# Substitutions in an antibody Fv against an AlpA family regulator

The target is an AlpA family transcriptional regulator from Nitrosospira multiformis.

Target sequence: MDRLVTSGRTTMTVKRKSVKRNLDRKPKVREAMGWGNSTLYDRIGNGLFVPPVKIGPRASAWPSDEIALLQEAYIAEKSQEEIRALVTQLVAARKEAL

Starting Fv, with each chain numbered sequentially: VH: DVQLQESGPSLVKPSQTLSLTCSVTGDSLTWYEWSWIRKFPGNRLEYMGYVDMDGYTYYNPSLKSRISITRDTSKNQYYLDLNSVTTEDTATYYCANLARGYWGQGTLVTVSA VL: DIVLTQSPATLSVTPGNSVSLSCRASQSVSTELHWYQQKSHESPRLLIKFATTLMSGIPSRFSGSGSGTDFTLSINSVETEDFGMYFCQQLKETPYTFGGGTKLEIK

A model of the two together, with the target as the first chain:
């Protein structure tokens, strides 16, 4: 979906392709972050990682693009406050994917 | 505030099934992992198992398939069943969320003829 | 199973002195190690999560250090309310095993 912001000689239109998103299960998320179960749950509970989405009555998964962004934030050694802000933004963005 | 509270019988006869309930308030069983731990006389702690956010379970092999952990998300309760108990199963039983550091008060279960 | 060996089994200390409690794992647990205090007839109280992170409401005289296989809980200037049992627990892999405990008692 294009969001056009016109400022005279510069158009900030970025034509976004659909980003291929996988729904990754817990083992893959743990491997990507190098975390055990307890670390993953601690990070979610403290707002330092996104919660999963429920994709079935007994199935939870994480959007792969959100995992990648959080991984980059951790690699860049972002502060806990910066990571919490990113988590809040990512969770909020989930509702905008309509 | 999150609270965990164990309930069930304090006395169980050998060969019977020990059945306990953990009632959870302030958090949902559809998140995290929810554990059972027991403490024997003599201060030895044993990890028994969990039920996870999707209802899957882990059981410590030391319990030799005598253990079952189930849940009822509508009541926000999860349960321990330990089959074929002996006096060696006498212990204080705790429910816990280990990642968040929440523990119940514990309930002493004595197995005695 | 990952075996956690705590030492010493009993540690006698005069209030005001400082102590260190050891937990050694049979294989690396990275930083996936918790420290608990348990007083008589109480549930375990989480003091330190993930080797070094002091839990809210725990006095700053408690600290944790280590990674891999060797972990230490330090108590600076022990107070009378600190006496009791101390356990470590690894959360690297199931079963999430506990150490045998260290009893901290008054000298």
């Amino acid at each position: 979906m294009d969001r056009l912001v016109t400022s005279g000689r510069t158009t900030m239109t970025v034509k976004r392709k659909s980003v291929k998103r996988n729904l990754d299960r817990k083992p893959k998320v743990r491997e990507a972050m190098g975390w055990g179960n307890s670390t993953l749950y601690d990070r979610i509970g403290n707002g330092l990682f996104v919660p999963p989405v429920k994709i079935g009555p007994r199935a939870s998964a994480w959007p792969s693009d959100e995992i990648a962004l959080l991984q980059e934030a951790y690699i860049a050694e972002k502060s806990q406050e910066e990571i919490r802000a990113l988590v809040t933004q990512l969770v909020a963005a989930r509702k905008e994917a309509l | 505030d999150v609270q965990l509270q164990e309930s069930g019988p304090s006395l169980v006869k050998p060969s019977q099934t020990l059945s306990l309930t953990c009632s959870v308030t302030g958090d949902s069983l559809t998140w995290y992992e929810w554990s059972w731990i027991r403490k024997f006389p003599g201060n030895r702690l044993e990890y028994m198992g969990y039920v996870d956010m999707d209802g899957y379970t882990y059981y410590n092999p030391s319990l030799k398939s005598r253990i079952s952990i189930t849940r009822d998300t509508s009541k926000n309760q999860y349960y321990l069943d330990l089959n074929s108990v002996t006096t060696e199963d006498t212990a204080t039983y705790y429910c816990a969320n280990l990642a968040r550091g929440y523990w119940g008060q514990g309930t002493l279960v004595t197995v005695s003829a | 199973d990952i075996v956690l060996t705590q030492s010493p089994a009993t540690l006698s200390v005069t209030p005001g002195n400082s102590v260190s409690l050891s937990c050694r794992a049979s294989q690396s647990v990275s930083t996936e190690l918790h420290w608990y205090q348990q007083k008589s007839h109480e549930s375990p109280r989480l003091l330190i999560k993930f080797a070094t992170t002091l839990m809210s409401g725990i006095p700053s005289r408690f600290s944790g250090s280590g990674s891999g296989t060797d972990f230490t809980l330090s108590i600076n200037s022990v107070e009378t309310e600190d006496f009791g049992m101390y356990f470590c627990q690894q959360l690297k892999e199931t079963p999430y095993t506990f150490g045998g405990g260290t009893k901290l008692e008054i000298k």

All structures and binding outcomes here are computed predictions, with no affinity measurements behind them.

## CDR-H1, CDR-H2 and CDR-L3

Trial 1. What heavy Tyr32Arg/Asp54Ala produces is much weaker predicted binding than the starting design, which serves as the parent. In the parent, heavy Tyr32 lies against target Tyr41 and Gly45. Heavy Asp54 forms a salt bridge with target Lys54, hydrogen bonds to both the side chain and backbone of target Ser60, and rests against target Arg58 and Ala59. The variant cannot be placed reliably, so its contacts are unknown. Alanine has no way to make the aspartate's side-chain bonds, and arginine brings charge to an aromatic contact, but this trial cannot separate the two effects. The parent stays.

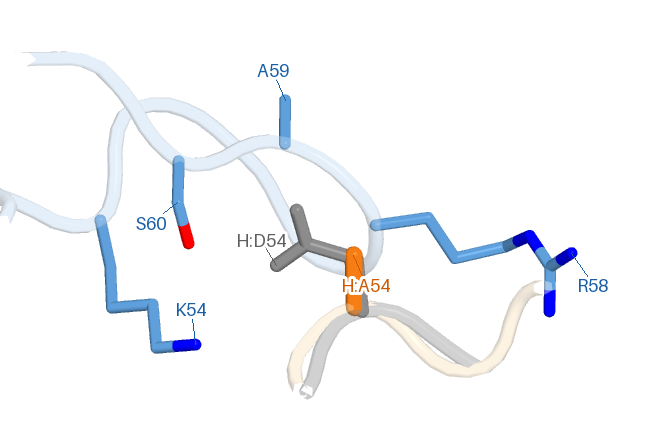
Heavy Asp54Ala laid onto the parent's pose near target Lys54, Arg58, Ala59 and Ser60, with the old side chain gray, the new one orange and target residues blue. In every panel, a dashed line is a polar contact in that particular model; some don't hold up in repeat predictions, and the text doesn't count them.

Trial 2. For heavy Tyr32Ser, the predicted change in binding is essentially none. Serine still touches target Tyr41 but no longer reaches target Gly45, and the backbone hydrogen bond from heavy Thr30 to target Lys54 disappears. Since a much smaller side chain does about as well, the ring at heavy position 32 appears dispensable. The parent keeps its tyrosine.

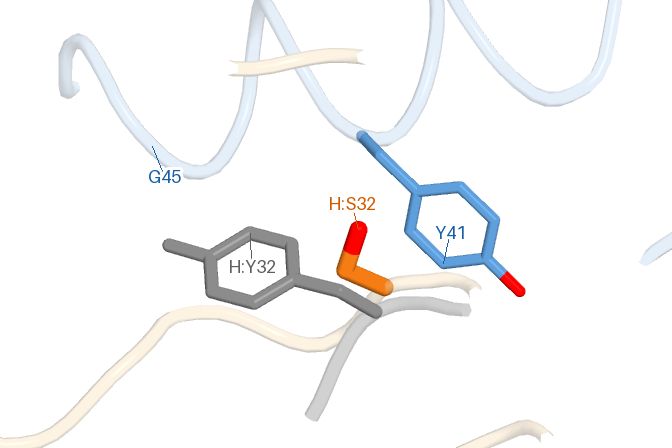
Heavy Tyr32Ser beside target Tyr41 and Gly45.

Trial 3. Given light Leu91Val, the model would expect improved binding. The CDR-L3 leucine only rests against target Ser38, whereas valine keeps that contact and adds a hydrogen bond to it through its own backbone. The shorter side chain probably lets the loop settle closer to this target helix. This variant becomes the parent.

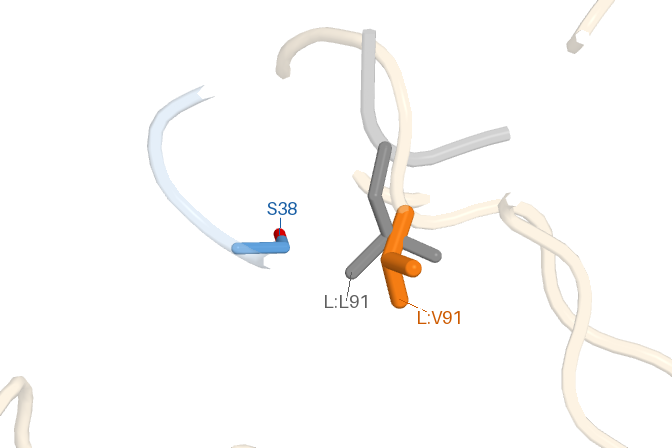
Light Leu91Val beside target Ser38.

## The heavy chain's acidic residues and their neighbors

Trial 4. The heavy Asp52Ile/Asp54Leu substitutions are predicted to reduce affinity sharply. Heavy Asp52 only grazes target Lys26 and Tyr41 in the parent, while heavy Asp54 holds its bonds to target Lys54 and Ser60. No dependable pose emerges for the variant. Replacing two carboxylates with hydrocarbon plausibly suits this lysine- and arginine-rich surface poorly, though neither change can be singled out. The parent is retained.

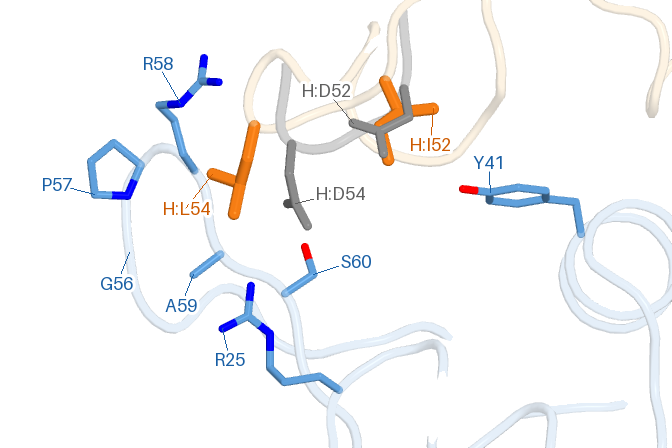
Heavy Asp52Ile/Asp54Leu laid onto the parent's pose, with target Arg25, Tyr41, Arg58 and Ser60 among the residues drawn.

Trial 5. Heavy Asp54Ile yields far weaker predicted binding. The model again finds no trustworthy pose, and this time a single substitution is responsible. Isoleucine offers surface for packing but can neither pair with target Lys54 nor accept hydrogen bonds from target Ser60 with its side chain. The inference is that this site needs the polar bonds, and that nonpolar bulk cannot replace them. Asp54 stays in the parent.

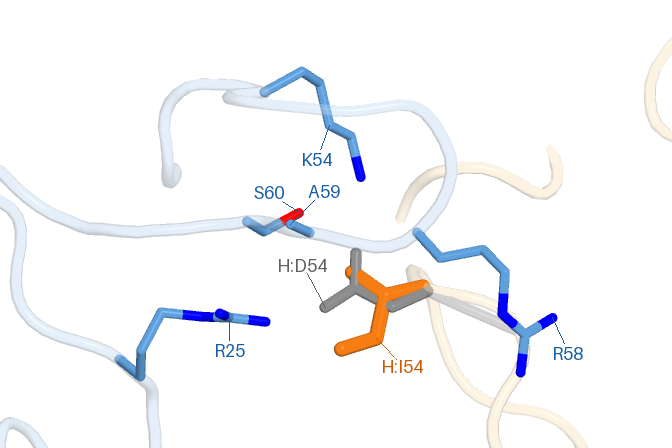
Heavy Asp54Ile laid onto the parent's pose near target Arg25, Lys54, Arg58, Ala59 and Ser60.

Trial 6. With heavy Asp52Lys, the computed change in binding is a large decrease. The aspartate makes only marginal contact with target Lys26 and Tyr41, yet the lysine variant has no reliable placement. A long, positive side chain near target Lys26 may be repelled or may crowd the site. A residue with little direct contact can still be restricted in what it can become, and the parent is unchanged.

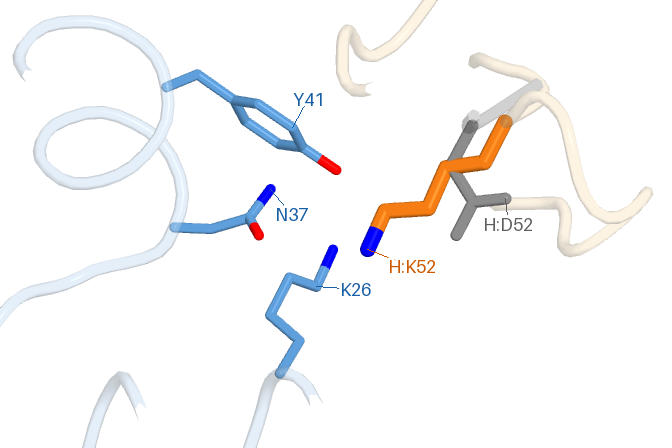
Heavy Asp52Lys laid onto the parent's pose near target Lys26, Asn37 and Tyr41.

Trial 7. Given heavy Glu33Leu, binding is expected to be greatly diminished. The glutamate forms a salt bridge with target Lys26, hydrogen bonds to target Asn37 and lies against target Tyr41. Leucine keeps only the Tyr41 contact, and heavy Thr30 loses its backbone bond to target Lys54. Heavy Asp52 takes up a salt bridge with target Lys26 and heavy Met53 reaches target Tyr41, but these gains do not compensate. The value of Glu33 seems to lie in a carboxylate that serves two polar partners at once. The substitution is dropped.

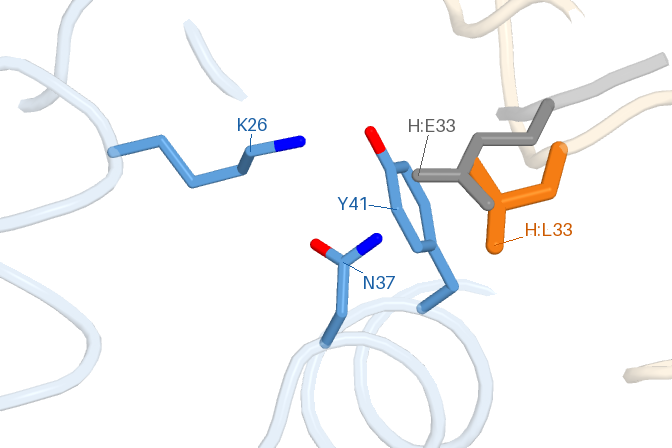
Heavy Glu33Leu beside target Lys26, Asn37 and Tyr41.

Trial 8. The heavy Asp54Leu/Tyr56Trp pair greatly lowers predicted affinity. Heavy Tyr56 just brushes target Arg58 in this parent, and the variant's pose is too uncertain to show what tryptophan does there. Losing the bonds from heavy Asp54 to target Lys54 and Ser60 could be enough to explain the result, as trial 5 suggests, but the tryptophan's share is unknown. Neither change is kept.

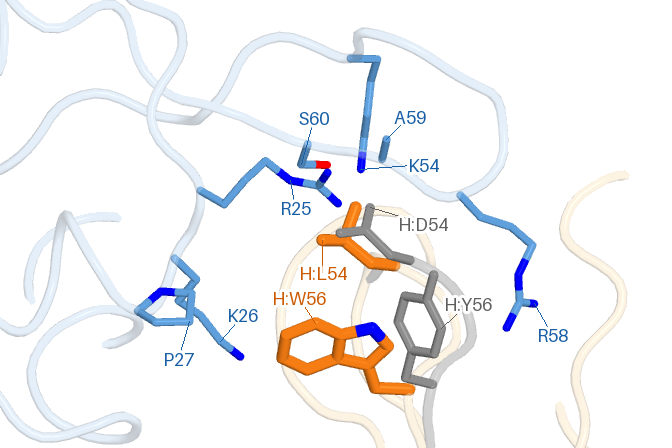
Heavy Asp54Leu/Tyr56Trp laid onto the parent's pose, with target Arg25, Lys54, Arg58 and Ser60 among the residues drawn.

## The surface around target Pro52 and Lys54

Trial 9. What heavy Trp31Ile produces is tighter predicted binding. The CDR-H1 tryptophan lies against target Pro51, Pro52 and Lys54, while isoleucine makes only glancing contact with target Ile44, Pro51 and Pro52. Hydrogen bonds from heavy Thr30 to target Lys54 and from light Glu32 to target Thr39 are lost, and heavy framework Arg71 comes near the like charge of target Lys54. These contacts do not explain the gain, although the bulky indole may have been an awkward fit. The variant becomes the parent, carrying light Val91 and heavy Ile31.

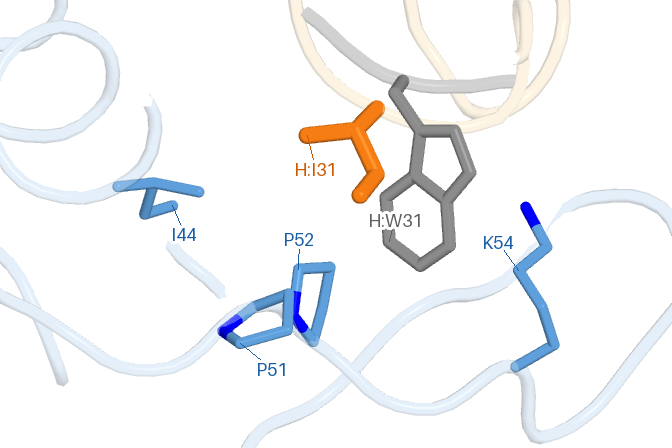
Heavy Trp31Ile beside target Ile44, Pro51, Pro52 and Lys54.

Trial 10. The predicted effect of heavy Asp54Thr on binding is a steep decrease. Threonine keeps a hydrogen bond to target Ser60 and touches target Pro52, but the salt bridge is gone and the antibody shifts on the target. Heavy Met53 loses its backbone bond to target Lys54, and heavy Tyr56 leaves target Arg58. New hydrogen bonds from light Glu32 to target Thr39 and from light Tyr96 to target Asn37 do not make up the difference. A neutral hydroxyl appears insufficient to anchor CDR-H2, and the parent stays.

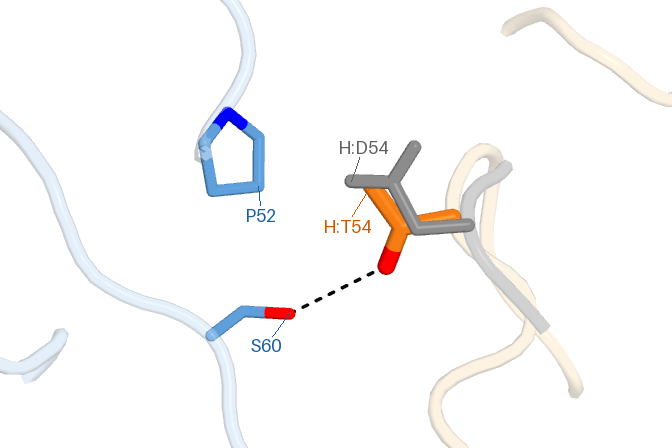
Heavy Asp54Thr near target Pro52 and Ser60, with the parent laid onto the new pose.

Trial 11. For heavy Asp54Tyr with light Phe50Glu, the model expects severely diminished binding. Tyrosine gives up the salt bridge and the bonds to target Ser60, instead lying against target Pro52 and Lys54 and hydrogen bonding to the Pro52 backbone. In CDR-L2, glutamate trades the phenylalanine's packing against target Ser38, Thr39 and Asp42 for hydrogen bonds to Thr39. The antibody moves, and heavy Met53 loses its backbone bond to target Lys54 and its contacts with target Ser60 and Trp62. Loss of Asp54 is already known to be costly in these predictions, so the effect of light Phe50Glu remains unresolved. Both are discarded.

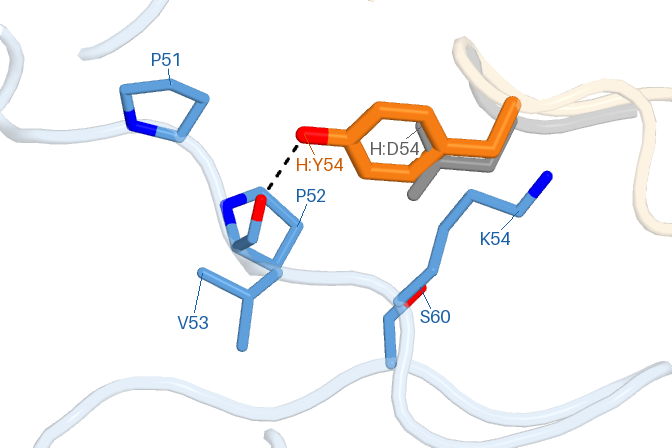
Heavy Asp54Tyr near target Pro51, Pro52, Val53, Lys54 and Ser60, with the parent laid onto the new pose.

Trial 12. The heavy Asp54Glu substitution is predicted to reduce affinity greatly. Glutamate keeps the charge, the contacts with target Arg58 and Ala59, and the bond to the Ser60 backbone. However, its salt bridge goes to target Arg25 instead of Lys54, and the bond to the Ser60 side chain is lost. Heavy Met53 also loses its backbone bond to target Lys54, and heavy Tyr56 leaves target Arg58. One extra methylene seems to misplace the carboxylate, implying that the site needs aspartate's length as well as its charge. The parent is retained.

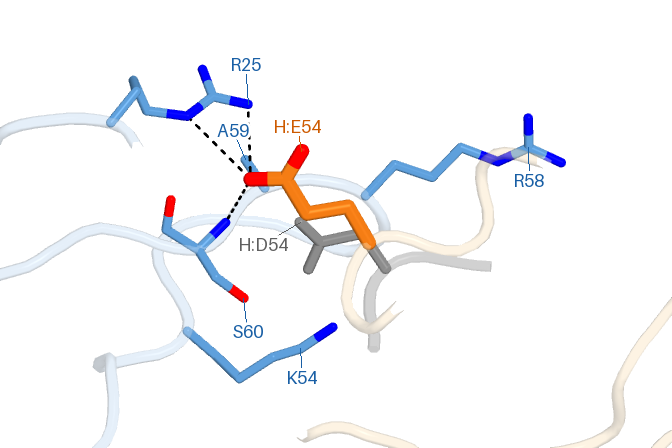
Heavy Asp54Glu among target Arg25, Lys54, Arg58, Ala59 and Ser60.

## Loops facing the target's helix and the Arg58 turn

Trial 13. Heavy Thr30Asp/Tyr32Phe produces tighter modelled binding. Phenylalanine lies against target Tyr41, Ile44 and Gly45 just as tyrosine does in this parent, and aspartate, like threonine, only skims target Lys54. The contacts therefore show no clear cause. Added negative charge near the lysine could help, as could removing a hydroxyl beside a largely nonpolar patch, but neither substitution is tested alone. Both pass into the new parent.

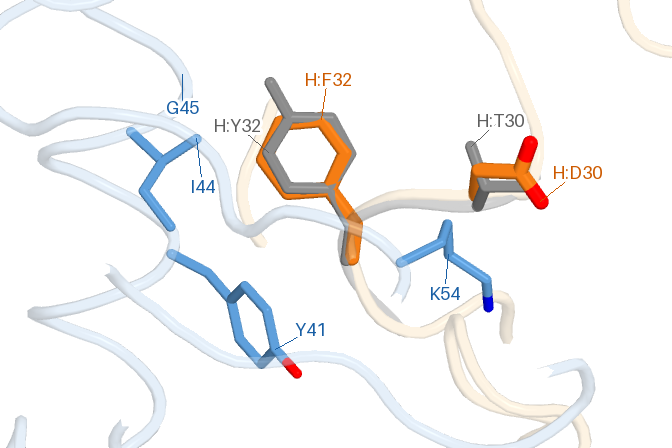
Heavy Thr30Asp/Tyr32Phe beside target Tyr41, Ile44, Gly45 and Lys54.

Trial 14. For light Glu32Arg, the predicted change in binding is a decrease. The CDR-L1 glutamate makes slight contact with target Ser38 and Thr39, and arginine does little more, also grazing target Gly36. Light Phe50 loses its packing against target Thr39. The longer side chain may disturb that neighboring contact, and extra positive charge may be unwelcome on a basic target. The parent keeps light Glu32.

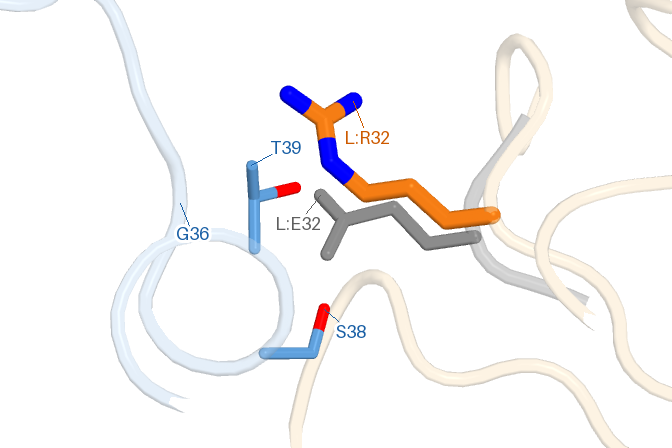
Light Glu32Arg beside target Gly36, Ser38 and Thr39.

Trial 15. Given heavy Phe32Tyr/Tyr56Trp, the model would expect roughly unaltered binding. The restored tyrosine touches target Tyr41 and Gly45 but misses Ile44. Tryptophan keeps the contact with target Arg58 and adds a hydrogen bond to its backbone, while heavy Asp30 comes to rest against target Lys54. The changes may offset one another or may each matter little. With no clear gain, the parent stays.

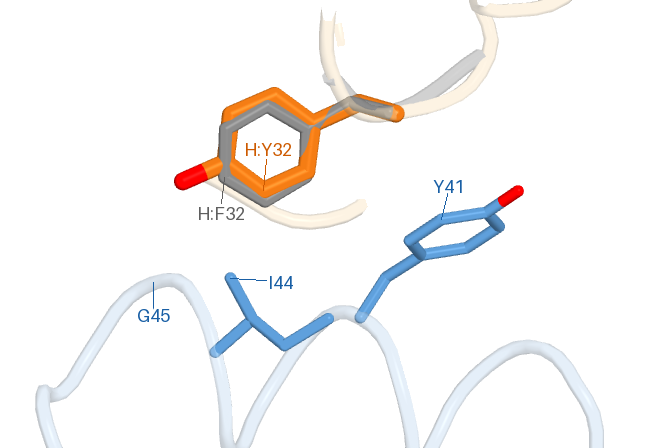
Heavy Phe32Tyr beside target Tyr41, Ile44 and Gly45.

Trial 16. The heavy Arg100His substitution reduces predicted affinity. Both side chains pack against target Gly45 from CDR-H3, and no other contact changes, so the contacts leave the loss unexplained. Arginine's reach or charge may contribute in a way that the shorter, mostly neutral histidine cannot. Arg100 is kept.

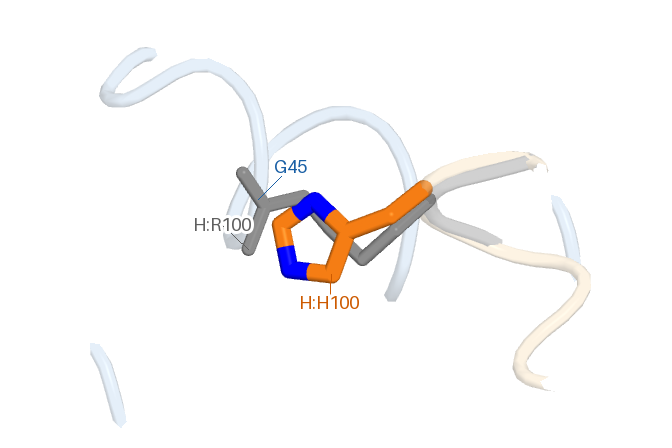
Heavy Arg100His beside target Gly45.

Trial 17. What heavy Gly55Pro produces is weaker predicted binding. The glycine backbone hydrogen bonds to target Arg58, whereas proline loses that bond and only brushes target Arg25. Next door, heavy Asp54 loses its salt bridge with target Lys54 and its contact with Ala59, and heavy Met53 loses its backbone bond to Lys54. Heavy Asp52 gains a salt bridge with target Lys26 and heavy Ile31 packs more closely, but not enough to compensate. Proline restricts the backbone and lacks an amide hydrogen, so it probably distorts the turn that presents Asp54. The parent stands.

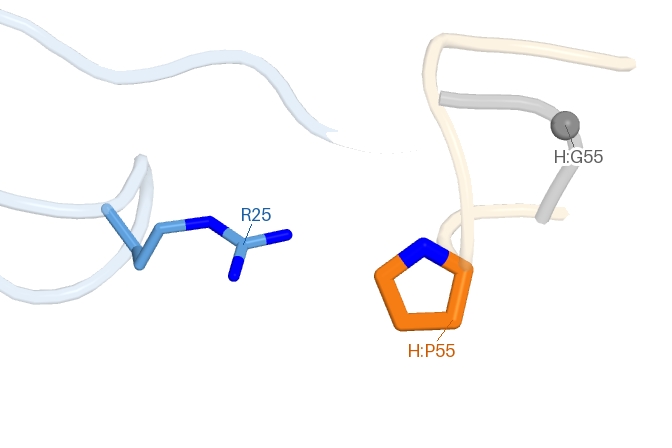
Heavy Gly55Pro near target Arg25, with the parent laid onto the new pose.

## The resulting interface

The best design is the parent from trial 13, carrying heavy Thr30Asp/Trp31Ile/Tyr32Phe and light Leu91Val. Its predicted binding is far better than that of the starting design, and its interface is modelled with confidence.

Final sequence: VH: DVQLQESGPSLVKPSQTLSLTCSVTGDSLDIFEWSWIRKFPGNRLEYMGYVDMDGYTYYNPSLKSRISITRDTSKNQYYLDLNSVTTEDTATYYCANLARGYWGQGTLVTVSA VL: DIVLTQSPATLSVTPGNSVSLSCRASQSVSTELHWYQQKSHESPRLLIKFATTLMSGIPSRFSGSGSGTDFTLSINSVETEDFGMYFCQQVKETPYTFGGGTKLEIK

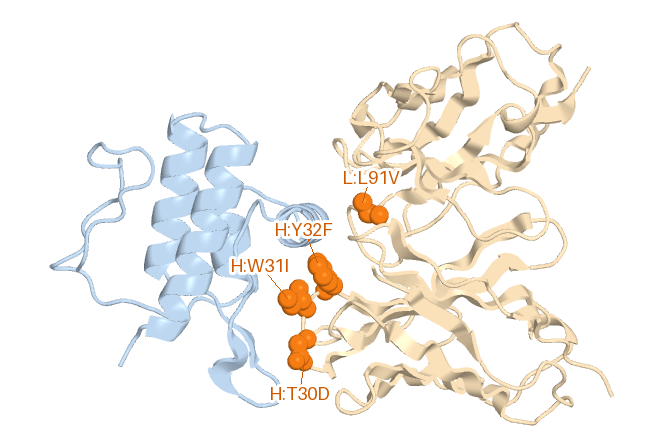
The final complex, with the target pale blue, the binder pale orange and side chains that differ from the start as orange spheres.

The predictions favor a binder anchored by two precisely placed heavy-chain carboxylates. Heavy Asp54 pairs with target Lys54 and bonds to Ser60, and every variant that replaces it fares far worse, even with glutamate. Heavy Glu33 serves target Lys26 and Asn37 in a way leucine cannot. Glycine is favored over proline at heavy position 55, where its backbone bonds to target Arg58, and heavy Met53 adds a backbone bond to target Lys54 while packing against Pro52 and Trp62.

Around these anchors, the predictions favor smaller branched side chains at two sites: valine at light 91 against target Ser38, and isoleucine at heavy 31 near target Pro51 and Pro52. Heavy position 32, facing target Tyr41, Ile44 and Gly45, tolerates serine or an aromatic ring, and the best design pairs phenylalanine there with heavy Asp30. Arginine is preferred to histidine at heavy 100. Light Phe50 and Lys49, the latter paired with target Asp42, also line the modelled interface, though neither is tested alone. The changes to avoid, by these predictions, are removing either anchoring carboxylate, lengthening heavy Asp54, putting proline in the CDR-H2 turn, and reversing the charge at heavy Asp52 or light Glu32.